User: How can a nanobody grip a surface where exposed aromatic and aliphatic side chains lie among charged residues and chain ends? The target is a GIY-YIG domain-containing protein.

Target sequence: MKERFFYVYILTNQWNTVLYIGVTGNLIKRIFEHKNKVVEGFSNKYKLNKLIYFETFTTFEEAVKREKQLKNWHREWKLNLIKTMNPEFKDLYSEII

Starting nanobody: DVQLVESGGGLVQPGGSLRLSCAASGFTFSSYAMGWFRQAPGKEREFIGTIYKNGRIPWYAVSEKGRFTISRDNSKNTLYLQMNSLRPEDTAVYYCARLDIIEGDLIAEYWGQGTLVTVSS

Modelled complex:
């Protein structure tokens, strides 16, 4: 029996100045796409490819609900959330591959 | 063959603590992310958290309220779940799983048989 996961994730640029929040069913593949500029749009334009935070869910509905919640948060609240698990704002991609 | 064997379950009173172990064999333990799940009677399996192969930062489900700690000892091929301040709603069968990367997707492919935790006065 297989369990699949869904993720809410946060990307930033090298200066940690812009936050991008997304949802995906395949975190490793999605971050790879961001890093290799396969994904069109604002994340590619602003070089938003450093993975600094994610949360894991077993249903898509929970992940989408959380994504909407985080998108409504003040920037300071999102930064505080990230710091609870990744205070140095390191790129987490190498840890999940 | 991949084998995962959970242990450490049992009867505990509310407010108590338990440490679950998951002994791994048949694969290179240090090369895989691992996860903990639980299933209470009549409910769907619930994700607790993962720990990636380097063991540096465990990642917990958003619903987890900081009472549980995941760790691993790669030298002993063992995954752990420390559970504190246990409540009756924590009663469940607890499972460990190996997480495989398949076509860039992380999938809980291999599972232990589970260990029962009962929290009751």
């Amino acid at each position: 029996m297989k369990e699949r996961f869904f993720y809410v994730y946060i990307l930033t640029n090298q200066w940690n100045t812009v936050l991008y929040i997304g949802v995906t069913g395949n975190l490793i593949k999605r971050i790879f796409e961001h890093k290799n500029k396969v994904v069109e749009g604002f994340s590619n334009k602003y070089k938003l490819n450093k993975l600094i935070y994610f949360e894991t869910f077993t249903t898509f509905e929970e992940a989408v609900k959380r994504e909407k919640q985080l998108k409504n948060w003040h920037r300071e609240w999102k930064l505080n959330l990230i710091k609870t698990m990744n205070p140095e704002f390191k790129d987490l991609y190498s840890e999940i591959i | 063959d991949v084998q995962l064997v959970e242990s450490g379950g049992g009867l505990v009173q509310p407010g108590g603590s338990l440490r679950l172990s998951c002994a791994a064999s048949g694969f290179t333990f240090s090369s895989y992310a691992m996860g903990w799940f639980r299933q209470a009677p009549g409910k769907e399996r619930e994700f607790i958290g993962t720990i990636y192969k380097n063991g540096r930062i465990p990642w917990y489900a958003v619903s987890e309220k900081g009472r549980f700690t995941i760790s691993r000892d790669n030298s002993k091929n063992t995954l752990y779940l420390q559970m504190n301040s246990l409540r009756p709603e924590d009663t469940a069968v607890y499972y460990c799983a190996r997480l495989d990367i398949i076509e860039g997707d992380l999938i809980a492919e291999y599972w232990g048989q589970g260990t029962l935790v009962t929290v009751s006065s």

Reply: It has to cover the greasy patches while leaving polar groups with partners or water. All structures and outcomes here are computed predictions, and real binding may differ. Numbering is sequential along each chain, with no antibody scheme. Each variant is made from, and compared with, the best design so far, called the reference.

User: What is the expected outcome of Y to L at position 52 with K to H at position 53?

Reply: Probably much weaker binding. In the binder's CDR2, Y52 rests against target F54, E95 and I96, while K53 hydrogen-bonds to the backbone of target I97. The variant has no reliable placement, and either change could be responsible.

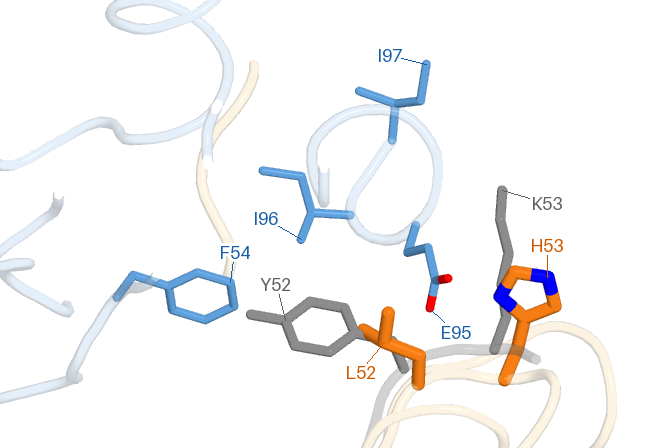
Y to L at 52 and K to H at 53 near target F54, E95, I96 and I97, with old side chains gray, new ones orange and target residues blue. Throughout, dashed lines are the polar contacts of just the one model drawn; the text follows the consensus of the predictions, so the two can differ.

User: Does A to H at position 108 with E to Q at position 109 weaken or strengthen the grip?

Reply: It is predicted to weaken it greatly. In CDR3, A108 pairs backbone to backbone with target E3 and touches target F5, while E109 meets target K2. Histidine may crowd that close approach, but the variant's pose is uncertain.

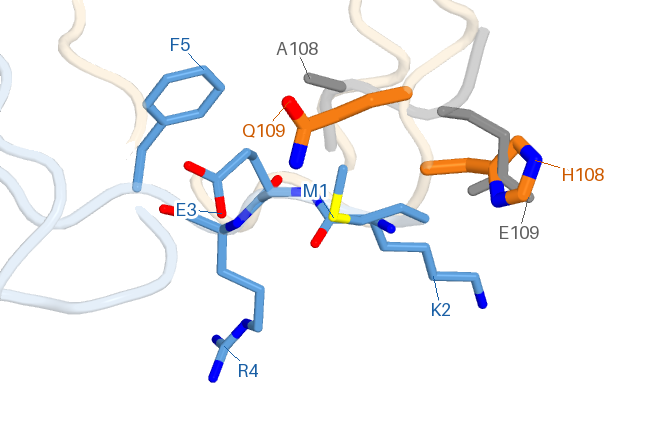
A to H at 108 and E to Q at 109, laid onto the reference pose beside target M1 through F5.

User: True or false: Y to R at position 52 changes binding very little.

Reply: False; predicted binding deteriorates sharply, and no dependable pose emerges. A flexible, charged side chain probably replaces the ring poorly against target F54 and I96, even with the target's acidic E95 nearby.

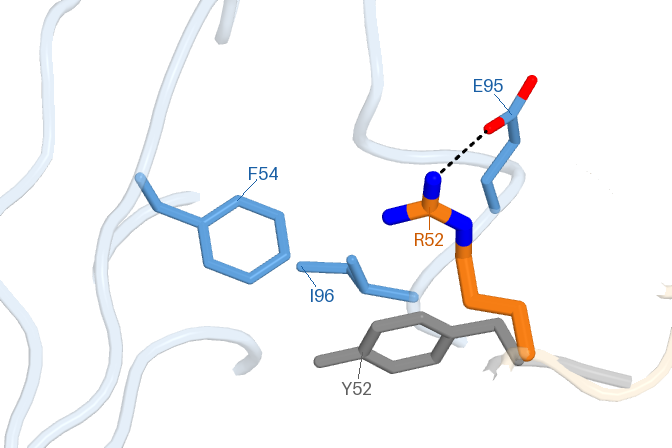
Y to R at 52 beside target F54, E95 and I96.

User: Claim: G to W at position 104 with D to S at position 105 makes a better binder. Agree or disagree?

Reply: Disagree; it is predicted to be about equal, so the reference stays. Binder position 104 trades a backbone hydrogen bond to target N26 for packing against target I28, K29 and F32. Position 105 loses its salt bridge to target R4 but hydrogen-bonds to N26. Gains and losses may cancel.

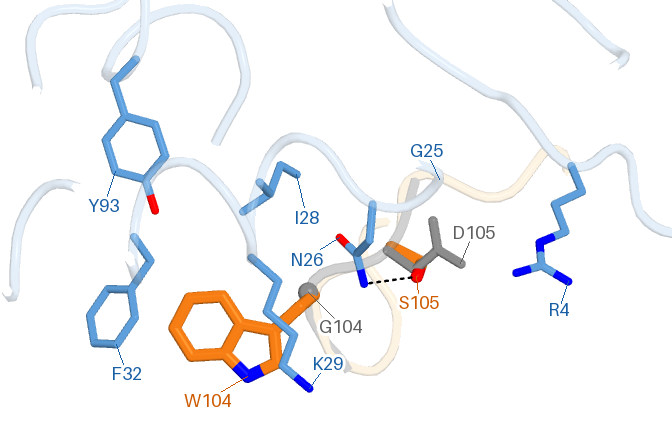
G to W at 104 and D to S at 105 near target R4, N26, I28, K29 and F32.

User: What should I expect from D to T at position 105?

Reply: Probably diminished binding. The aspartate pairs with target R4 and leans on target N26. Neutral threonine cannot keep the salt bridge, a plausible cause, although its own contacts are unresolved.

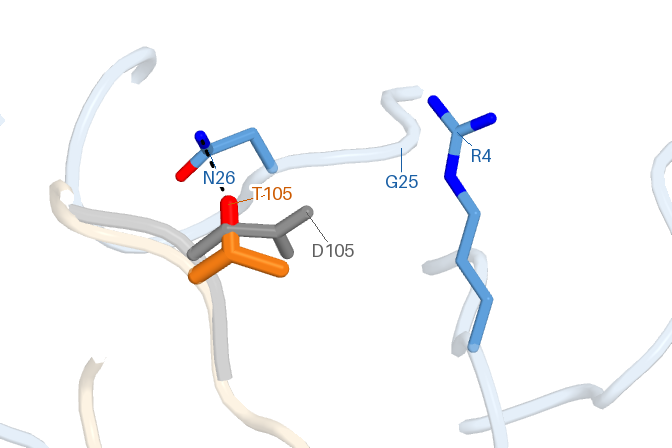
D to T at 105 beside target R4, G25 and N26.

User: Does R to S at position 56 with L to V at position 99 loosen or tighten the grip?

Reply: It tightens the predicted grip, and this variant becomes the reference. Binder S56 gives up a salt bridge to target E95, and V99 only grazes target F5, where leucine packed. Binder L106 gains contact with target I28, but the contacts do not readily explain the improvement.

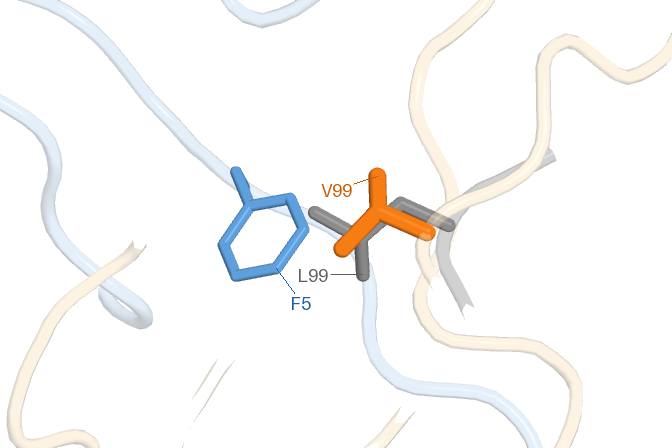
L to V at 99 beside target F5.

User: True or false: W to V at position 59 makes little difference.

Reply: False; modelled binding improves, and the change is kept. Tryptophan spans target Y53, F54, M85 and L92, whereas valine reaches only F54 and M85. However, binder I57 now settles against target L92 and E95, suggesting that the smaller residue makes room for its neighbour.

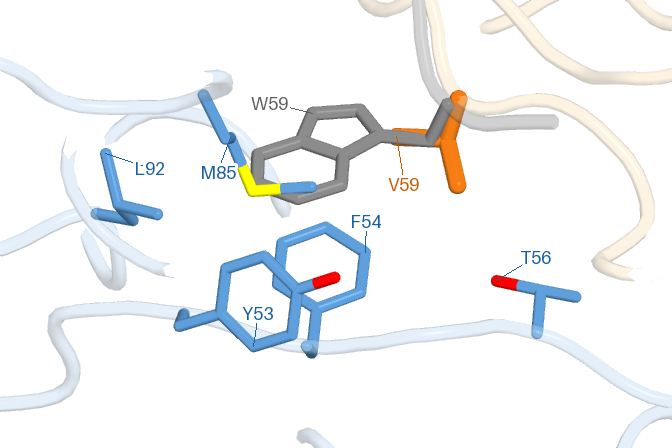
W to V at 59 near target Y53, F54, M85 and L92.

User: Claim: V to Y at position 59 improves on the reference. Do you agree?

Reply: No, it is expected to bind worse. Tyrosine touches target F54 and M85 as valine does, but binder I57 loses target L92 and E95. As with tryptophan, a large ring here seems to obstruct neighbouring packing.

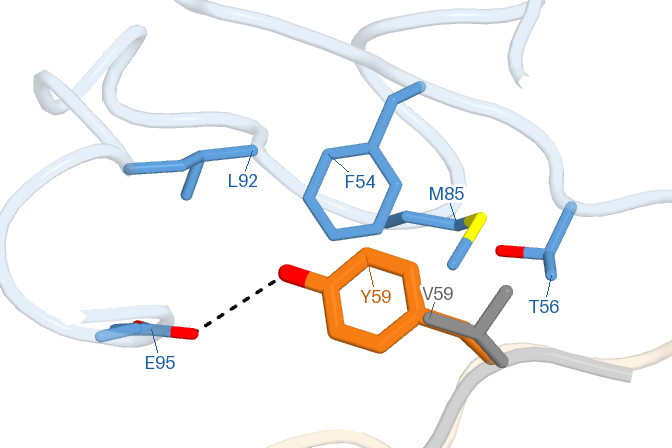
V to Y at 59 near target F54, M85, L92 and E95.

User: What is the likely result of I to A at position 57 with E to Q at position 109?

Reply: Weaker predicted binding. Binder I57 covers target M85, L92 and E95, while alanine scarcely reaches M85. Binder Q109 still touches target K2 but loses the salt bridge. Either loss could matter.

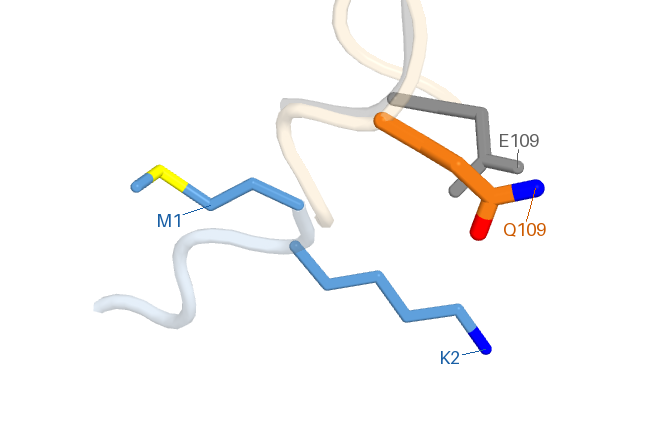
E to Q at 109 beside target M1 and K2.

User: Would S to R at position 56 with G to V at position 104 strengthen or weaken the hold?

Reply: Weaken it, by prediction. Binder R56 turns a hydrogen bond with target E95 into a salt bridge. Binder V104 meets target K29 and bonds through its backbone to target N26, both of which glycine only brushes in this reference. These apparent gains leave the decline unexplained.

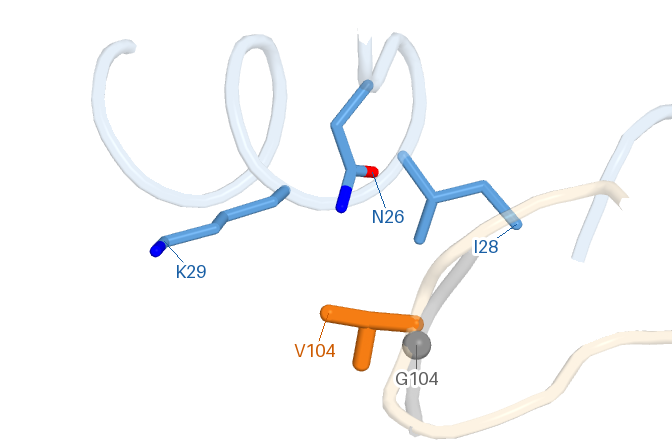
G to V at 104 near target N26, I28 and K29.

User: True or false: Y to W at position 52 leaves binding much the same.

Reply: False; computed binding falls steeply. Both rings contact target F54 and I96, so the partners alone do not show why. The larger indole may fit this space poorly.

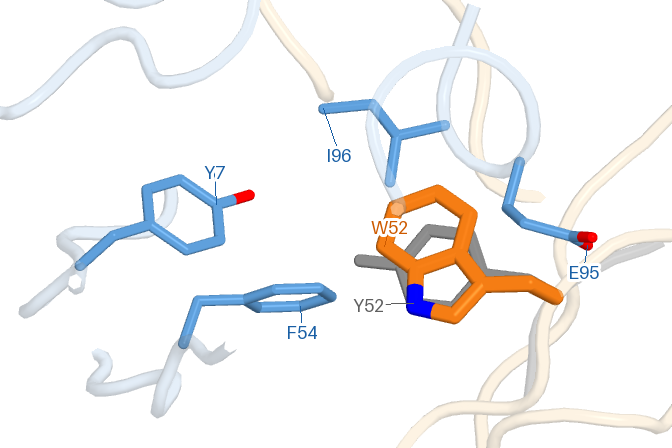
Y to W at 52 near target Y7, F54, E95 and I96.

User: Claim: I to Q at position 57 with L to F at position 106 binds better. Agree?

Reply: Disagree; it is predicted to bind far worse. Binder F106 extends beyond target I28 to F5 and I96, and binder D105 gains a hydrogen bond to target N26. Yet glutamine loses target L92 and E95 and hardly meets M85. Lost packing at 57 or crowding at 106 could outweigh the additions.

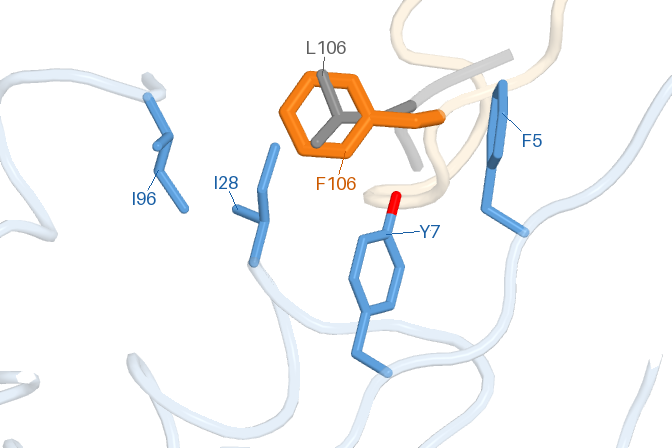
L to F at 106 near target F5, Y7, I28 and I96.

User: What outcome is expected for Y to F at position 52?

Reply: Probably diminished binding. Phenylalanine keeps target F54 and I96 and adds E95, while binder R45 loses target M1. The setback is smaller than with tryptophan, suggesting that ring size matters and the hydroxyl also helps, though no hydrogen bond accounts for it.

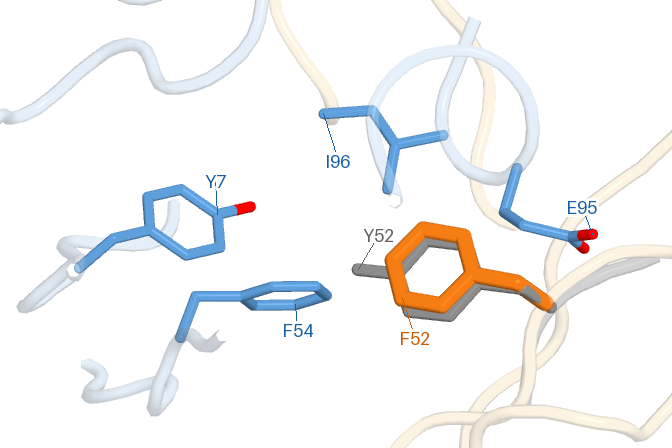
Y to F at 52 near target Y7, F54, E95 and I96.

User: Does S to R at position 56 with L to I at position 106 help or hurt the grip?

Reply: It hurts the modelled grip badly. Arginine again replaces the hydrogen bond to target E95 with a salt bridge. Isoleucine reaches target F5 and Y7 as well as I28, but binder V99 loses F5. The two CDR3 residues may compete for that ring.

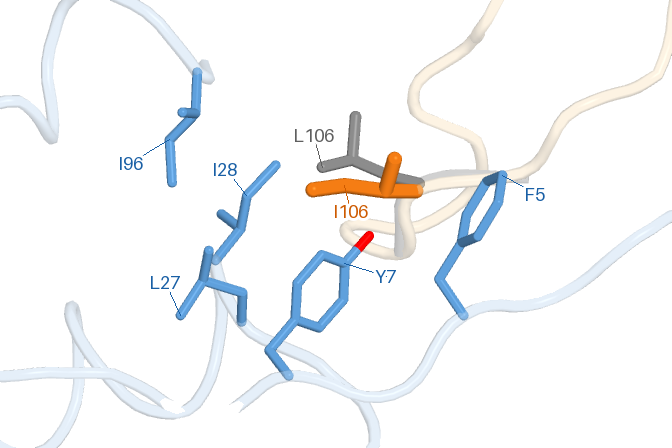
L to I at 106 near target F5, Y7 and I28.

User: True or false: K to I at position 53 with D to S at position 105 has little effect.

Reply: False; expected binding is far poorer, and the variant cannot be placed with confidence. Binder K53 bonds to the backbone of target I97, and binder D105 pairs with target R4. Serine at 105 is tolerated alongside W104, which casts suspicion on position 53 without isolating it.

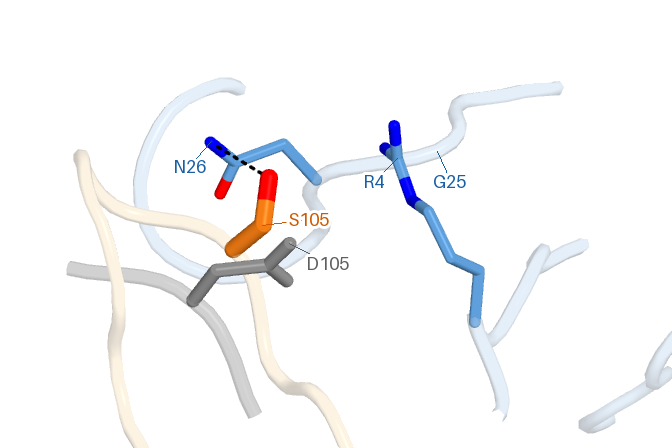
D to S at 105 beside target R4, G25 and N26.

User: Claim: S to R at position 56 with V to I at position 99 gives a better binder. Agree or disagree?

Reply: Agree, it is predicted to bind better and becomes the reference. Binder R56 forms a salt bridge with target E95 in place of serine's hydrogen bond, and I99, like valine, lies against target F5. Since the same arginine appears in losing variants, isoleucine's fuller fit may be what helps, but neither change is made alone.

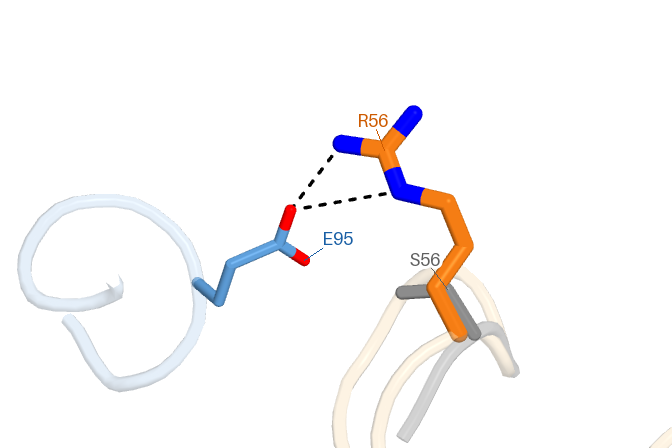
S to R at 56 beside target E95.

User: What is expected from V to I at position 59 with A to H at position 108?

Reply: Probably a large loss of binding, with no trustworthy pose. Binder V59 sits against target F54 and M85, and binder A108 against target E3 and F5. Both variants carrying H108 fare very poorly, hinting that this backbone pairing needs a small residue.

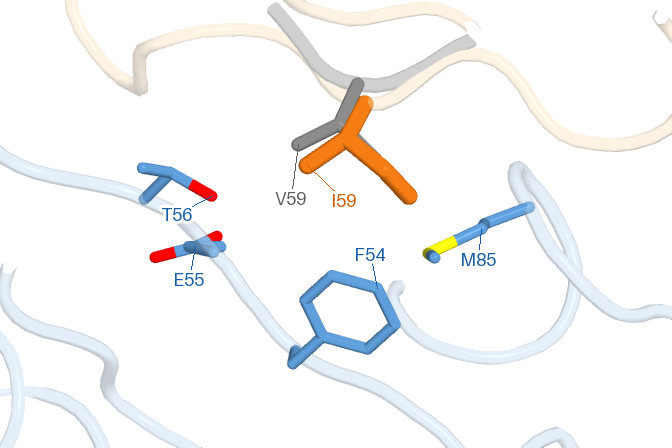
V to I at 59 near target F54, E55, T56 and M85.

User: Does D to P at position 105 with L to H at position 106 weaken or strengthen binding?

Reply: It weakens predicted binding greatly. Binder H106 keeps target I28 and adds backbone bonds with target F5 and G25, plus hydrogen bonds to Y7 and N26. However, proline touches target R4 without a salt bridge, binder I101 loses target I97, and binder A108 loses its packing on target E3. The new bonds may come at the cost of the whole loop's fit.

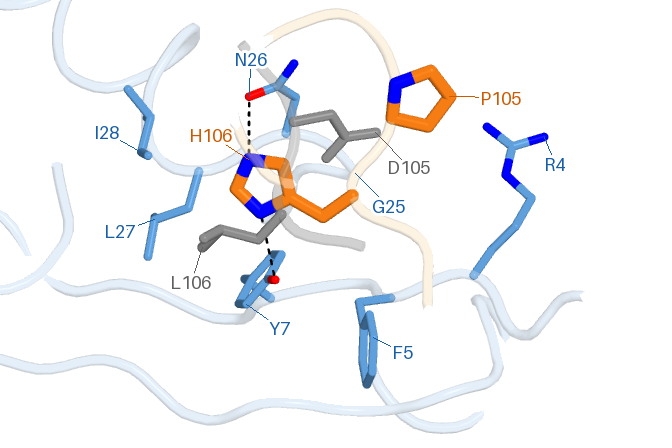
D to P at 105 and L to H at 106 near target R4, F5, Y7, G25, N26 and I28.

User: Which design ranks highest overall?

Reply: The one with W to V at position 59 and L to I at position 99, with position 56 back at its starting arginine. It is predicted to bind far better than the start, with a confidently modelled interface.

Final sequence: DVQLVESGGGLVQPGGSLRLSCAASGFTFSSYAMGWFRQAPGKEREFIGTIYKNGRIPVYAVSEKGRFTISRDNSKNTLYLQMNSLRPEDTAVYYCARIDIIEGDLIAEYWGQGTLVTVSS

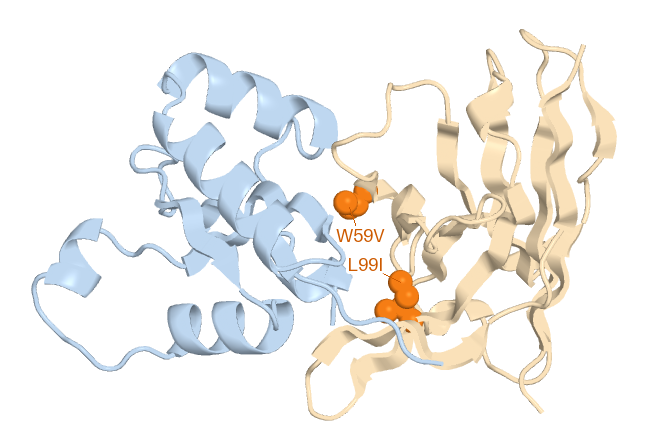
The whole complex, with the target pale blue, the binder pale orange and the changed side chains V59 and I99 as orange spheres.

User: What does this target want from a binder?

Reply: The predictions favor well-fitted hydrophobic side chains over sheer bulk. Across target F54, M85, L92 and I96, they prefer tyrosine at binder position 52 and a compact valine at 59 that leaves room for I57. Around target F5 and I28, the preferred binder uses I99, I101 and L106, with framework F37 and F47 also covering F5.

At the edges, they favor keeping binder K53 by the backbone of target I97, a small A108 against the backbone of target E3, and acidic D105 and E109 opposite target R4 and K2. Binder R56 pairs with target E95, though serine also appears workable.

They argue against replacing Y52, large rings at 59 and threonine at 105. Shrinking I57 or making it polar, replacing L106 and enlarging A108 also look unfavorable, although that evidence comes from paired changes. Extra contacts at one position often fail to improve predicted binding, so check what the neighbours lose.